# A minibinder against an LprI-like domain from Erwiniaceae

The target was a lysozyme inhibitor LprI-like N-terminal domain-containing protein from Erwiniaceae, possibly represented here by just one domain.

Target sequence: MKLTALVLLSLTFPMIGLAAEPGEEIDQQLQACKLHANSTADNAQCYSSAIQQWDDELNKQYQLLLNAQPQSVRQKIIAAQRSWLHYRDSYNAAISAYYQQQQGTVWPLVAAESKLKVIRDKAIDLYKLRVSTDLAAEQE

Starting binder, a helical miniprotein of 66 residues: SEEDQIDLLTFKLLMAVKEGNNEAYPELKRLYEQAVANGAPERIVRDMKAILRMMEQIMAEQAAAQ

Co-folded model of the target and the binder:
Amino acid sequence: MKLTALVLLSLTFPMIGLAAEPGEEIDQQLQACKLHANSTADNAQCYSSAIQQWDDELNKQYQLLLNAQPQSVRQKIIAAQRSWLHYRDSYNAAISAYYQQQQGTVWPLVAAESKLKVIRDKAIDLYKLRVSTDLAAEQE
Amino acid sequence: SEEDQIDLLTFKLLMAVKEGNNEAYPELKRLYEQAVANGAPERIVRDMKAILRMMEQIMAEQAAAQ
């Protein structure tokens, strides 16, 4: 329920002990930016910057995942990522259209938060996929 | 602007509930009370009040679980 600090998970500890997830500094920088933001426009800029940084992190995790794979696996990951990019674009458009029904500058900010979550979750998901077999490597 | 500050307050309230940021409650409540005193539109006041009640309920549930 409570996700207010550098820990991305709730106060209920997950069953799986997680190594530091990628982009923890991006999340910290977003919160610091918001503390200094004195308008809805300043907040929007904080989210725009965080979205760009998570896009960079997504691309990093995607390349790390691809570099570890033989060609047949690489092709399947590439196809999946192309489908996800289409999903992201369509869902971002739906998020925008959904919140544009409301009046006020609150709702563009809520939309930005939702769009940030889409790209952040995917970057973390690619990281988790890449490291999911590390249990065997940790024994070495 | 004053309207922008009211919108920003509403956003901060929503994010505090979503993030479970109970430490922000006293300041957000104070700012809400100032917005009401300054004549914030009734519909916005109702929305902010509903969000504050959600925060209060979450805090009460957490206190009961302690």

The site comprised two stretches of the target. One ran from Q31 to Y47 and included a loop at A37 to S39. The other ran from Y99 through a loop at Q103 and G104 into a helix spanning T105 to E113.

All structures and binding effects described here were computed, and none was measured experimentally. The starting binder, which had no reliably modelled position on the target, served as the first lead. Each round made replacements in whichever binder was the current lead.

## Binder helix 1 and the far end of helix 3

Round 1 made I58->V in helix 3, where the isoleucine had no assignable contacts. Predicted binding was essentially unchanged, and the replacement was not kept. The valine made no lasting contact with the target, which may be why losing a methyl group mattered little.

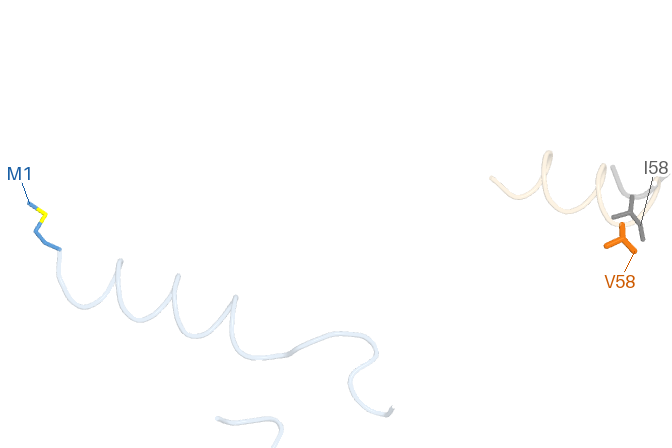
I58->V, with the old side chain in gray, the new one in orange and target M1 in blue. In every panel, a dashed line is a polar contact in that particular model; a bond that most other predictions lack is treated as absent in the text.

Round 2 tried L8->F + L14->R, replacing two helix 1 leucines that had no established partners. The variant came out behind in the prediction. Neither the aromatic ring nor the added charge could be placed reliably, so contacts offered no explanation.

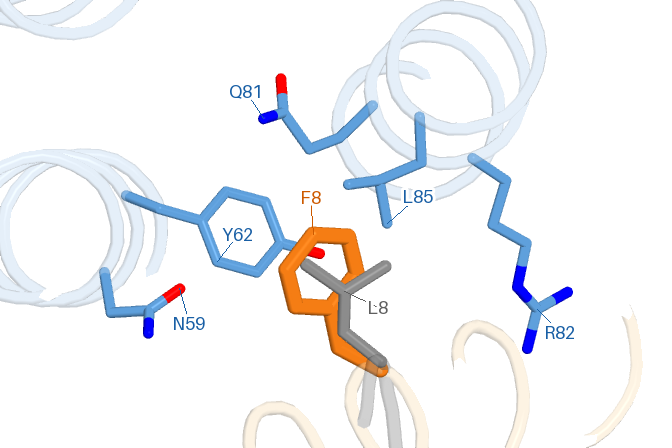
L8->F with target N59, Y62, Q81, R82 and L85, the old binder superposed on the new pose.

In round 3, F11->Y + M15->R made two more hydrophobic positions polar or charged, again with no known contacts beforehand. The pair was computed to be unfavorable. Docking remained uncertain, although a less hydrophobic helix face may have been the cost.

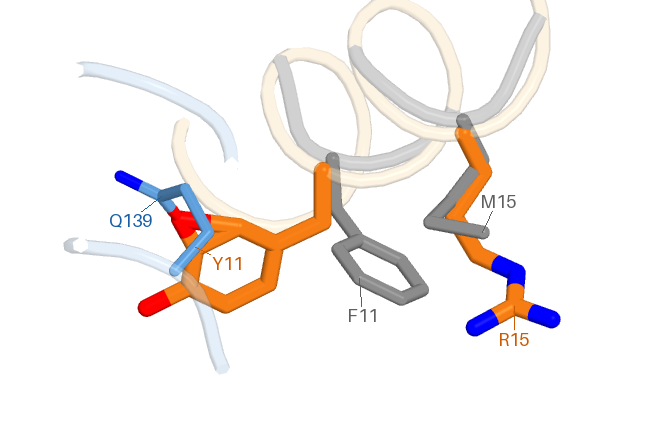
F11->Y + M15->R with target Q139, the old binder superposed on the new pose.

Round 4, D7->R + L14->A, reversed one charge and shortened a leucine on the still unplaced helix 1. This binder was predicted to bind more weakly. It too lacked a dependable pose, leaving the cause open.

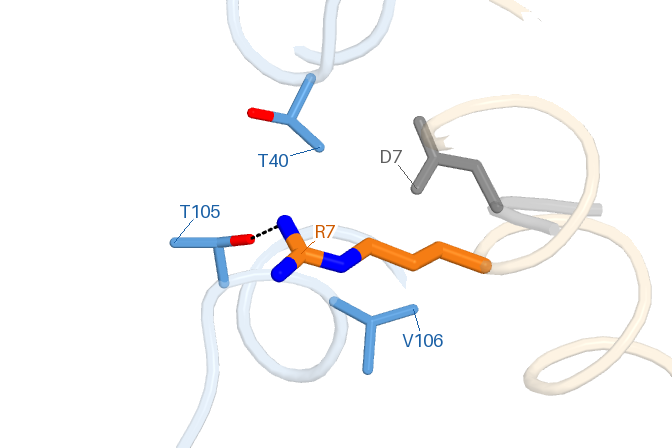
D7->R with target T40, T105 and V106.

Round 5 changed two acidic residues without defined partners, through D4->E + E19->L. The replacements were predicted to diminish binding, so the starting binder remained the current lead. No trustworthy interface emerged to show why.

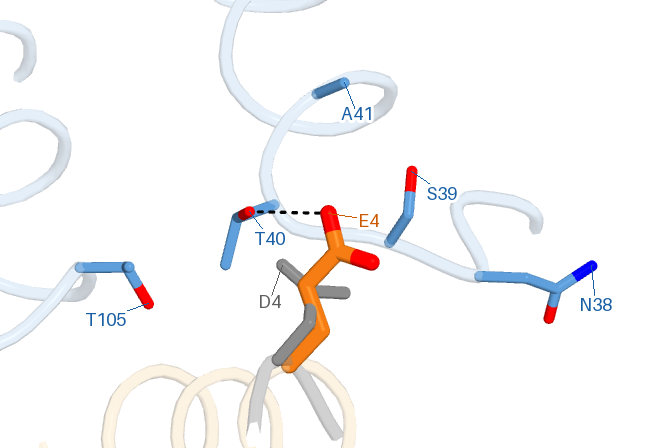
D4->E with target N38, S39, T40, A41 and T105.

## The target's loops and their neighboring helices

Round 6 combined L8->H + R46->K, in helices 1 and 3, where neither old residue had a settled contact. The variant came out far ahead in the prediction and became the current lead.

The binder now had a defined pose. Its H8 lay against target A37, N38, S39, T40 and N43, hydrogen bonding to N43 and the S39 backbone, while its K46 hydrogen bonded to target Q102. Histidine can both pack and hydrogen bond, which plausibly suited this polar patch, but the gain could not be assigned to either replacement alone.

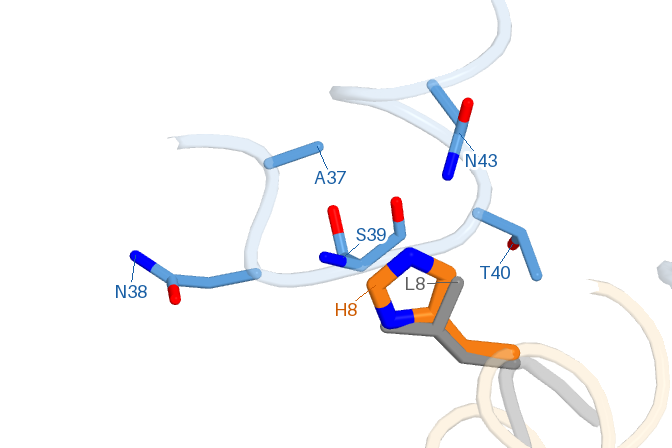
L8->H with target A37, N38, S39, T40 and N43.

Round 7 introduced F11->Y + R43->S. Binder F11 had nestled among target N43, Y47, V106, L109 and V110, and binder R43 had rested on target Q103 and G104. The pair was computed to be strongly unfavorable, and the pose became uncertain. A hydroxyl in mostly hydrophobic surroundings, or a serine too short to reach the loop, could have been responsible.

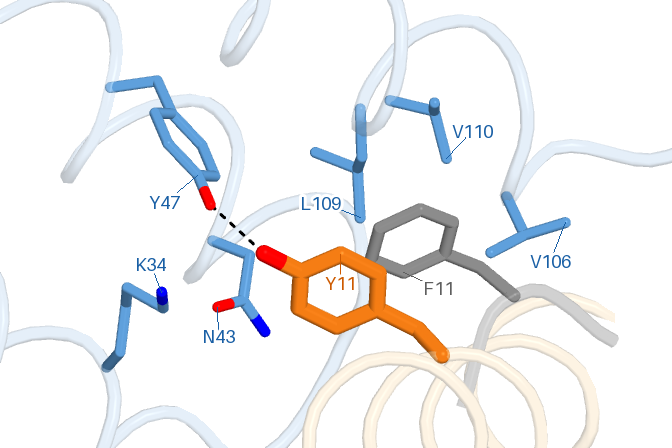
F11->Y with target K34, N43, Y47, V106, L109 and V110.

Round 8 made K12->R alone, at a lysine with no persistent target contact. The variant was predicted to bind much more weakly and could no longer be placed with confidence. The contacts did not explain so large an effect from a replacement that preserved charge.

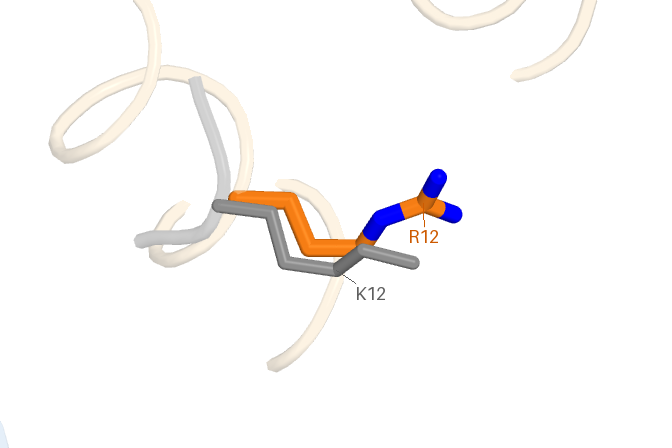
K12->R, with no target residue near enough to draw.

Round 9 tested Q5->M + D47->E. Binder Q5 had hydrogen bonded to the backbone of target N38, while binder D47 had both touched and hydrogen bonded to target W107. The variant fell far behind in the prediction, with no clear docking. Methionine cannot replace glutamine's hydrogen bonding, and glutamate may have been too long beside the tryptophan.

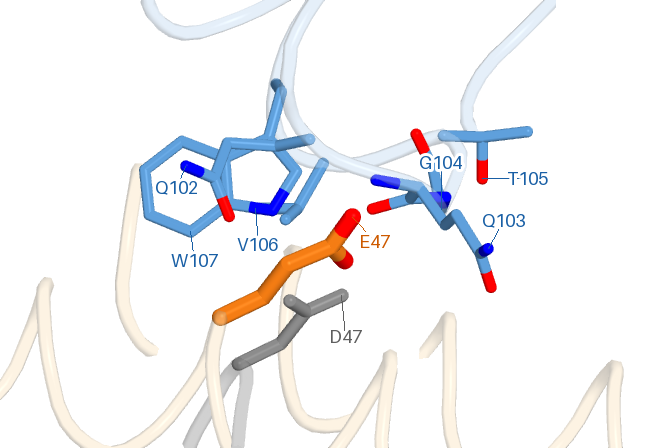
D47->E with target Q102 through W107.

In round 10, Q5->S + L14->M altered the same glutamine and a leucine that only grazed target V110. This was predicted to diminish binding sharply, and the pose was again unresolved. Serine may have been too short to reach target N38. Both Q5 variants were consistent with a useful hydrogen bond there, though neither isolated it.

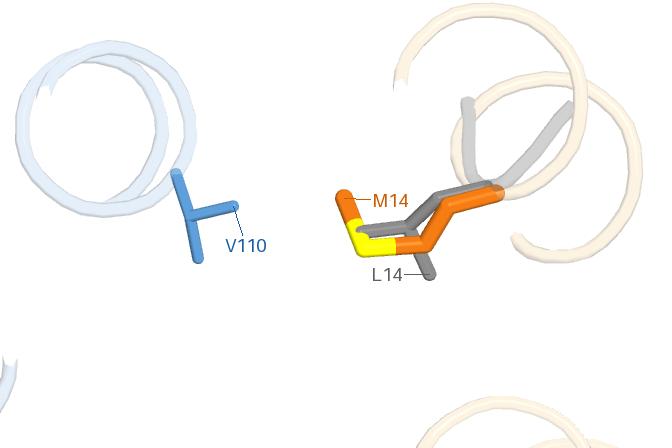
L14->M with target V110.

## The target helix from T105 to E113

Round 11 made D47->S, at the aspartate that packed against and hydrogen bonded to target W107. The replacement was predicted to boost binding and was carried into the current lead.

Serine kept both interactions, and binder D7 gained a hydrogen bond to the backbone of target V106. A small, neutral side chain probably satisfied the tryptophan without the cost of partly burying a charge, and may have let helix 1 settle better.

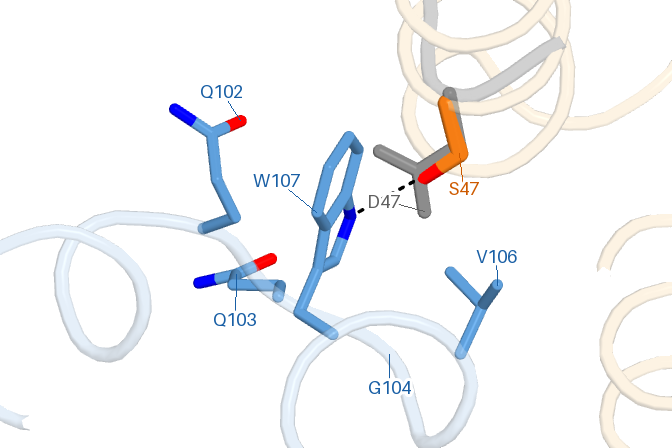
D47->S with target Q102, Q103, G104, V106 and W107.

Round 12 applied K18->R to a lysine in marginal contact with target E113. The variant came out behind in the prediction. Arginine did form a salt bridge with that glutamate, so the contacts did not account for the loss. In general, an exposed ion pair may gain little over the water it displaces.

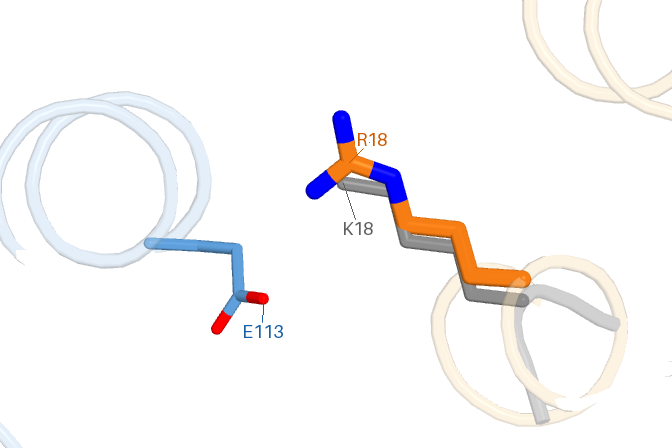
K18->R with target E113.

Round 13 paired D4->H + L14->W. Binder D4 had hydrogen bonded to target T105, and binder L14 had brushed target V110. The combination was computed to be highly unfavorable.

The tryptophan packed against target V110 and E113, but the histidine only skimmed target T40 and T105. Binder D7 lost its packing and hydrogen bond with target V106, and binder H8 lost contact with target T40. The missing aspartate or the bulky new ring may have loosened the start of helix 1.

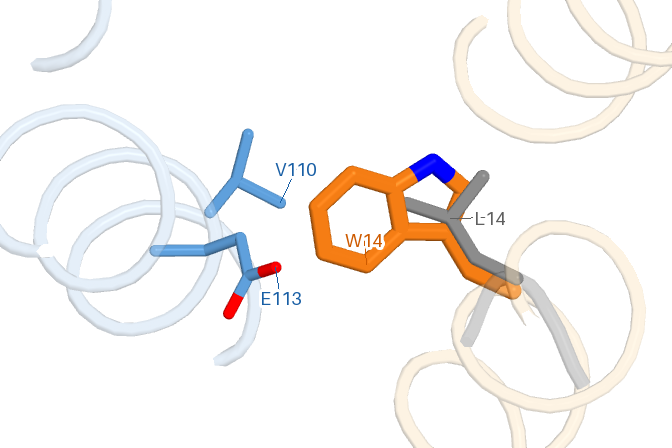
L14->W with target V110 and E113.

## The binder's contact helices and their surroundings

Round 14 made H8->L + K12->R. Binder H8 had been lying against target N38, S39, T40 and N43, with a hydrogen bond to N43, while binder K12 had no steady partner. The variant was predicted to bind more tightly and took over as the current lead.

Leucine covered the same residues without the hydrogen bond, so histidine was evidently dispensable. Binder R12 hydrogen bonded to the backbone of target K34 and A37. Binder D4 gained packing and hydrogen bonds at target T40, while binder F11 lost contact with target N43 and V106. Given round 8, arginine's value seemed to depend on context, perhaps on L8 one helical turn away or on the S47 acquired since.

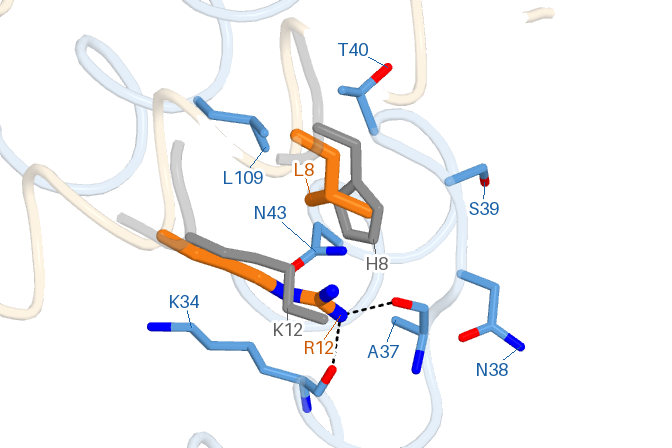
H8->L + K12->R with target K34, A37, N38, S39, T40, N43 and L109.

Round 15 tried L8->Q + S47->D, replacing the leucine on the target's N38 loop and the serine bonded to target W107. The design came out far behind in the prediction and had no reliable pose. Restoring aspartate undid the favorable change of round 11, and flexible glutamine may have packed less well than leucine or histidine.

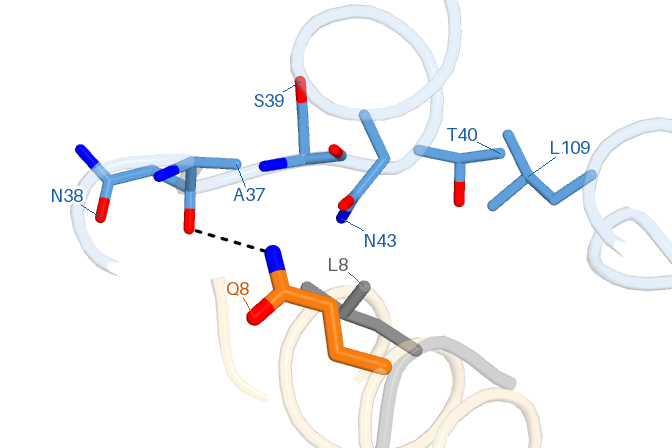
L8->Q with target A37, N38, S39, T40, N43 and L109.

In round 16, K18->Y + A50->L changed a lysine at the fringe of target E113 and an alanine set against target W107. These replacements were predicted to diminish binding greatly. With the docking now uncertain, the cause could only be inferred: leucine may have crowded the tryptophan, or tyrosine may have suited the acidic neighbor poorly.

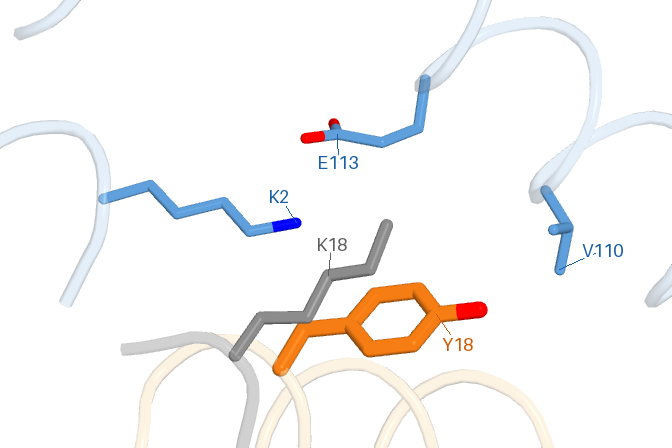
K18->Y with target K2, V110 and E113.

Round 17 made P26->D + I58->V, in helices 2 and 3, at residues with no sustained target contact. The pair was computed to be favorable and was kept. Neither new residue engaged the target, and binder D4 lost its interactions with target T40, so the contacts did not explain the gain. I58->V alone had been neutral in the starting binder, which hinted at an indirect effect of D26, although the backgrounds differed.

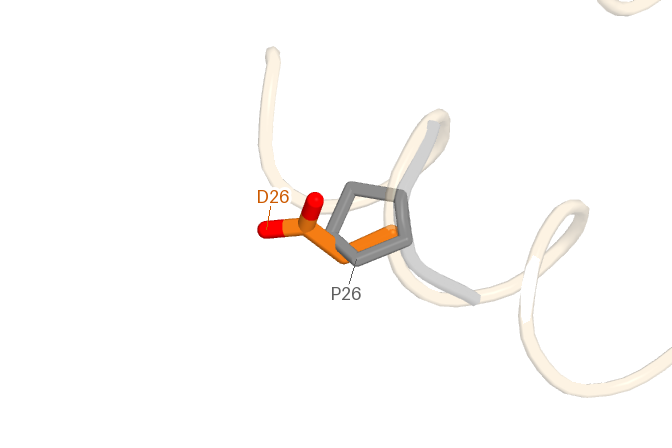
P26->D, with no target residue within drawing distance.

## The whole interface

The best design was that of round 17, which came out far ahead of the start in the prediction and had a confidently modelled interface. It carried K12->R + P26->D + R46->K + D47->S + I58->V.

Final sequence: SEEDQIDLLTFRLLMAVKEGNNEAYDELKRLYEQAVANGAPERIVKSMKAILRMMEQVMAEQAAAQ

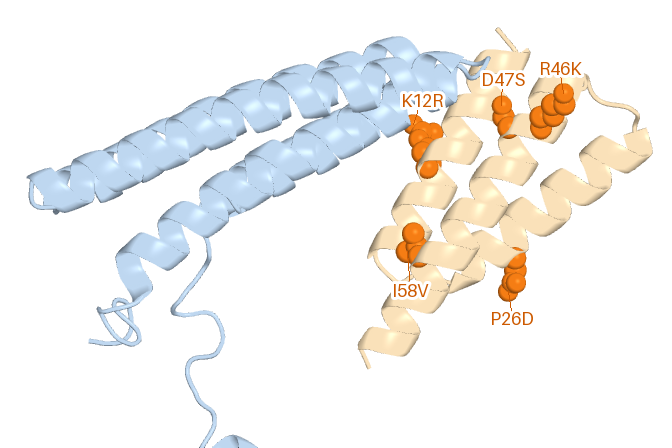
The final complex, with the target in pale blue, the binder in pale orange and side chains that differ from the start as orange spheres.

On binder helix 1, the predictions favored a hydrophobic center with polar flanks. L8 covered target N38 to T40 and N43, F11 met target Y47, L109, V110 and E113, and M15 also lay against target E113. Around them, binder D4 and D7 hydrogen bonded to target T105, and binder Q5, D7 and R12 reached the target backbone at N38, V106 and A37, respectively. Binder K18 ended in a salt bridge with target E113, and lysine had been preferred to arginine there.

On helix 3, the favored design surrounded target W107 with a small, neutral hydrogen-bonding residue, S47, and the nonpolar A50, I51 and M54, while binder R43 lay across target Q103 and G104.

The predictions argued against an acidic residue at binder position 47, and against R12 in the binder carrying H8 and D47. More tentatively, since these changes came in pairs, they favored leaving binder Q5, F11 and L14 intact and avoiding extra bulk at position 50.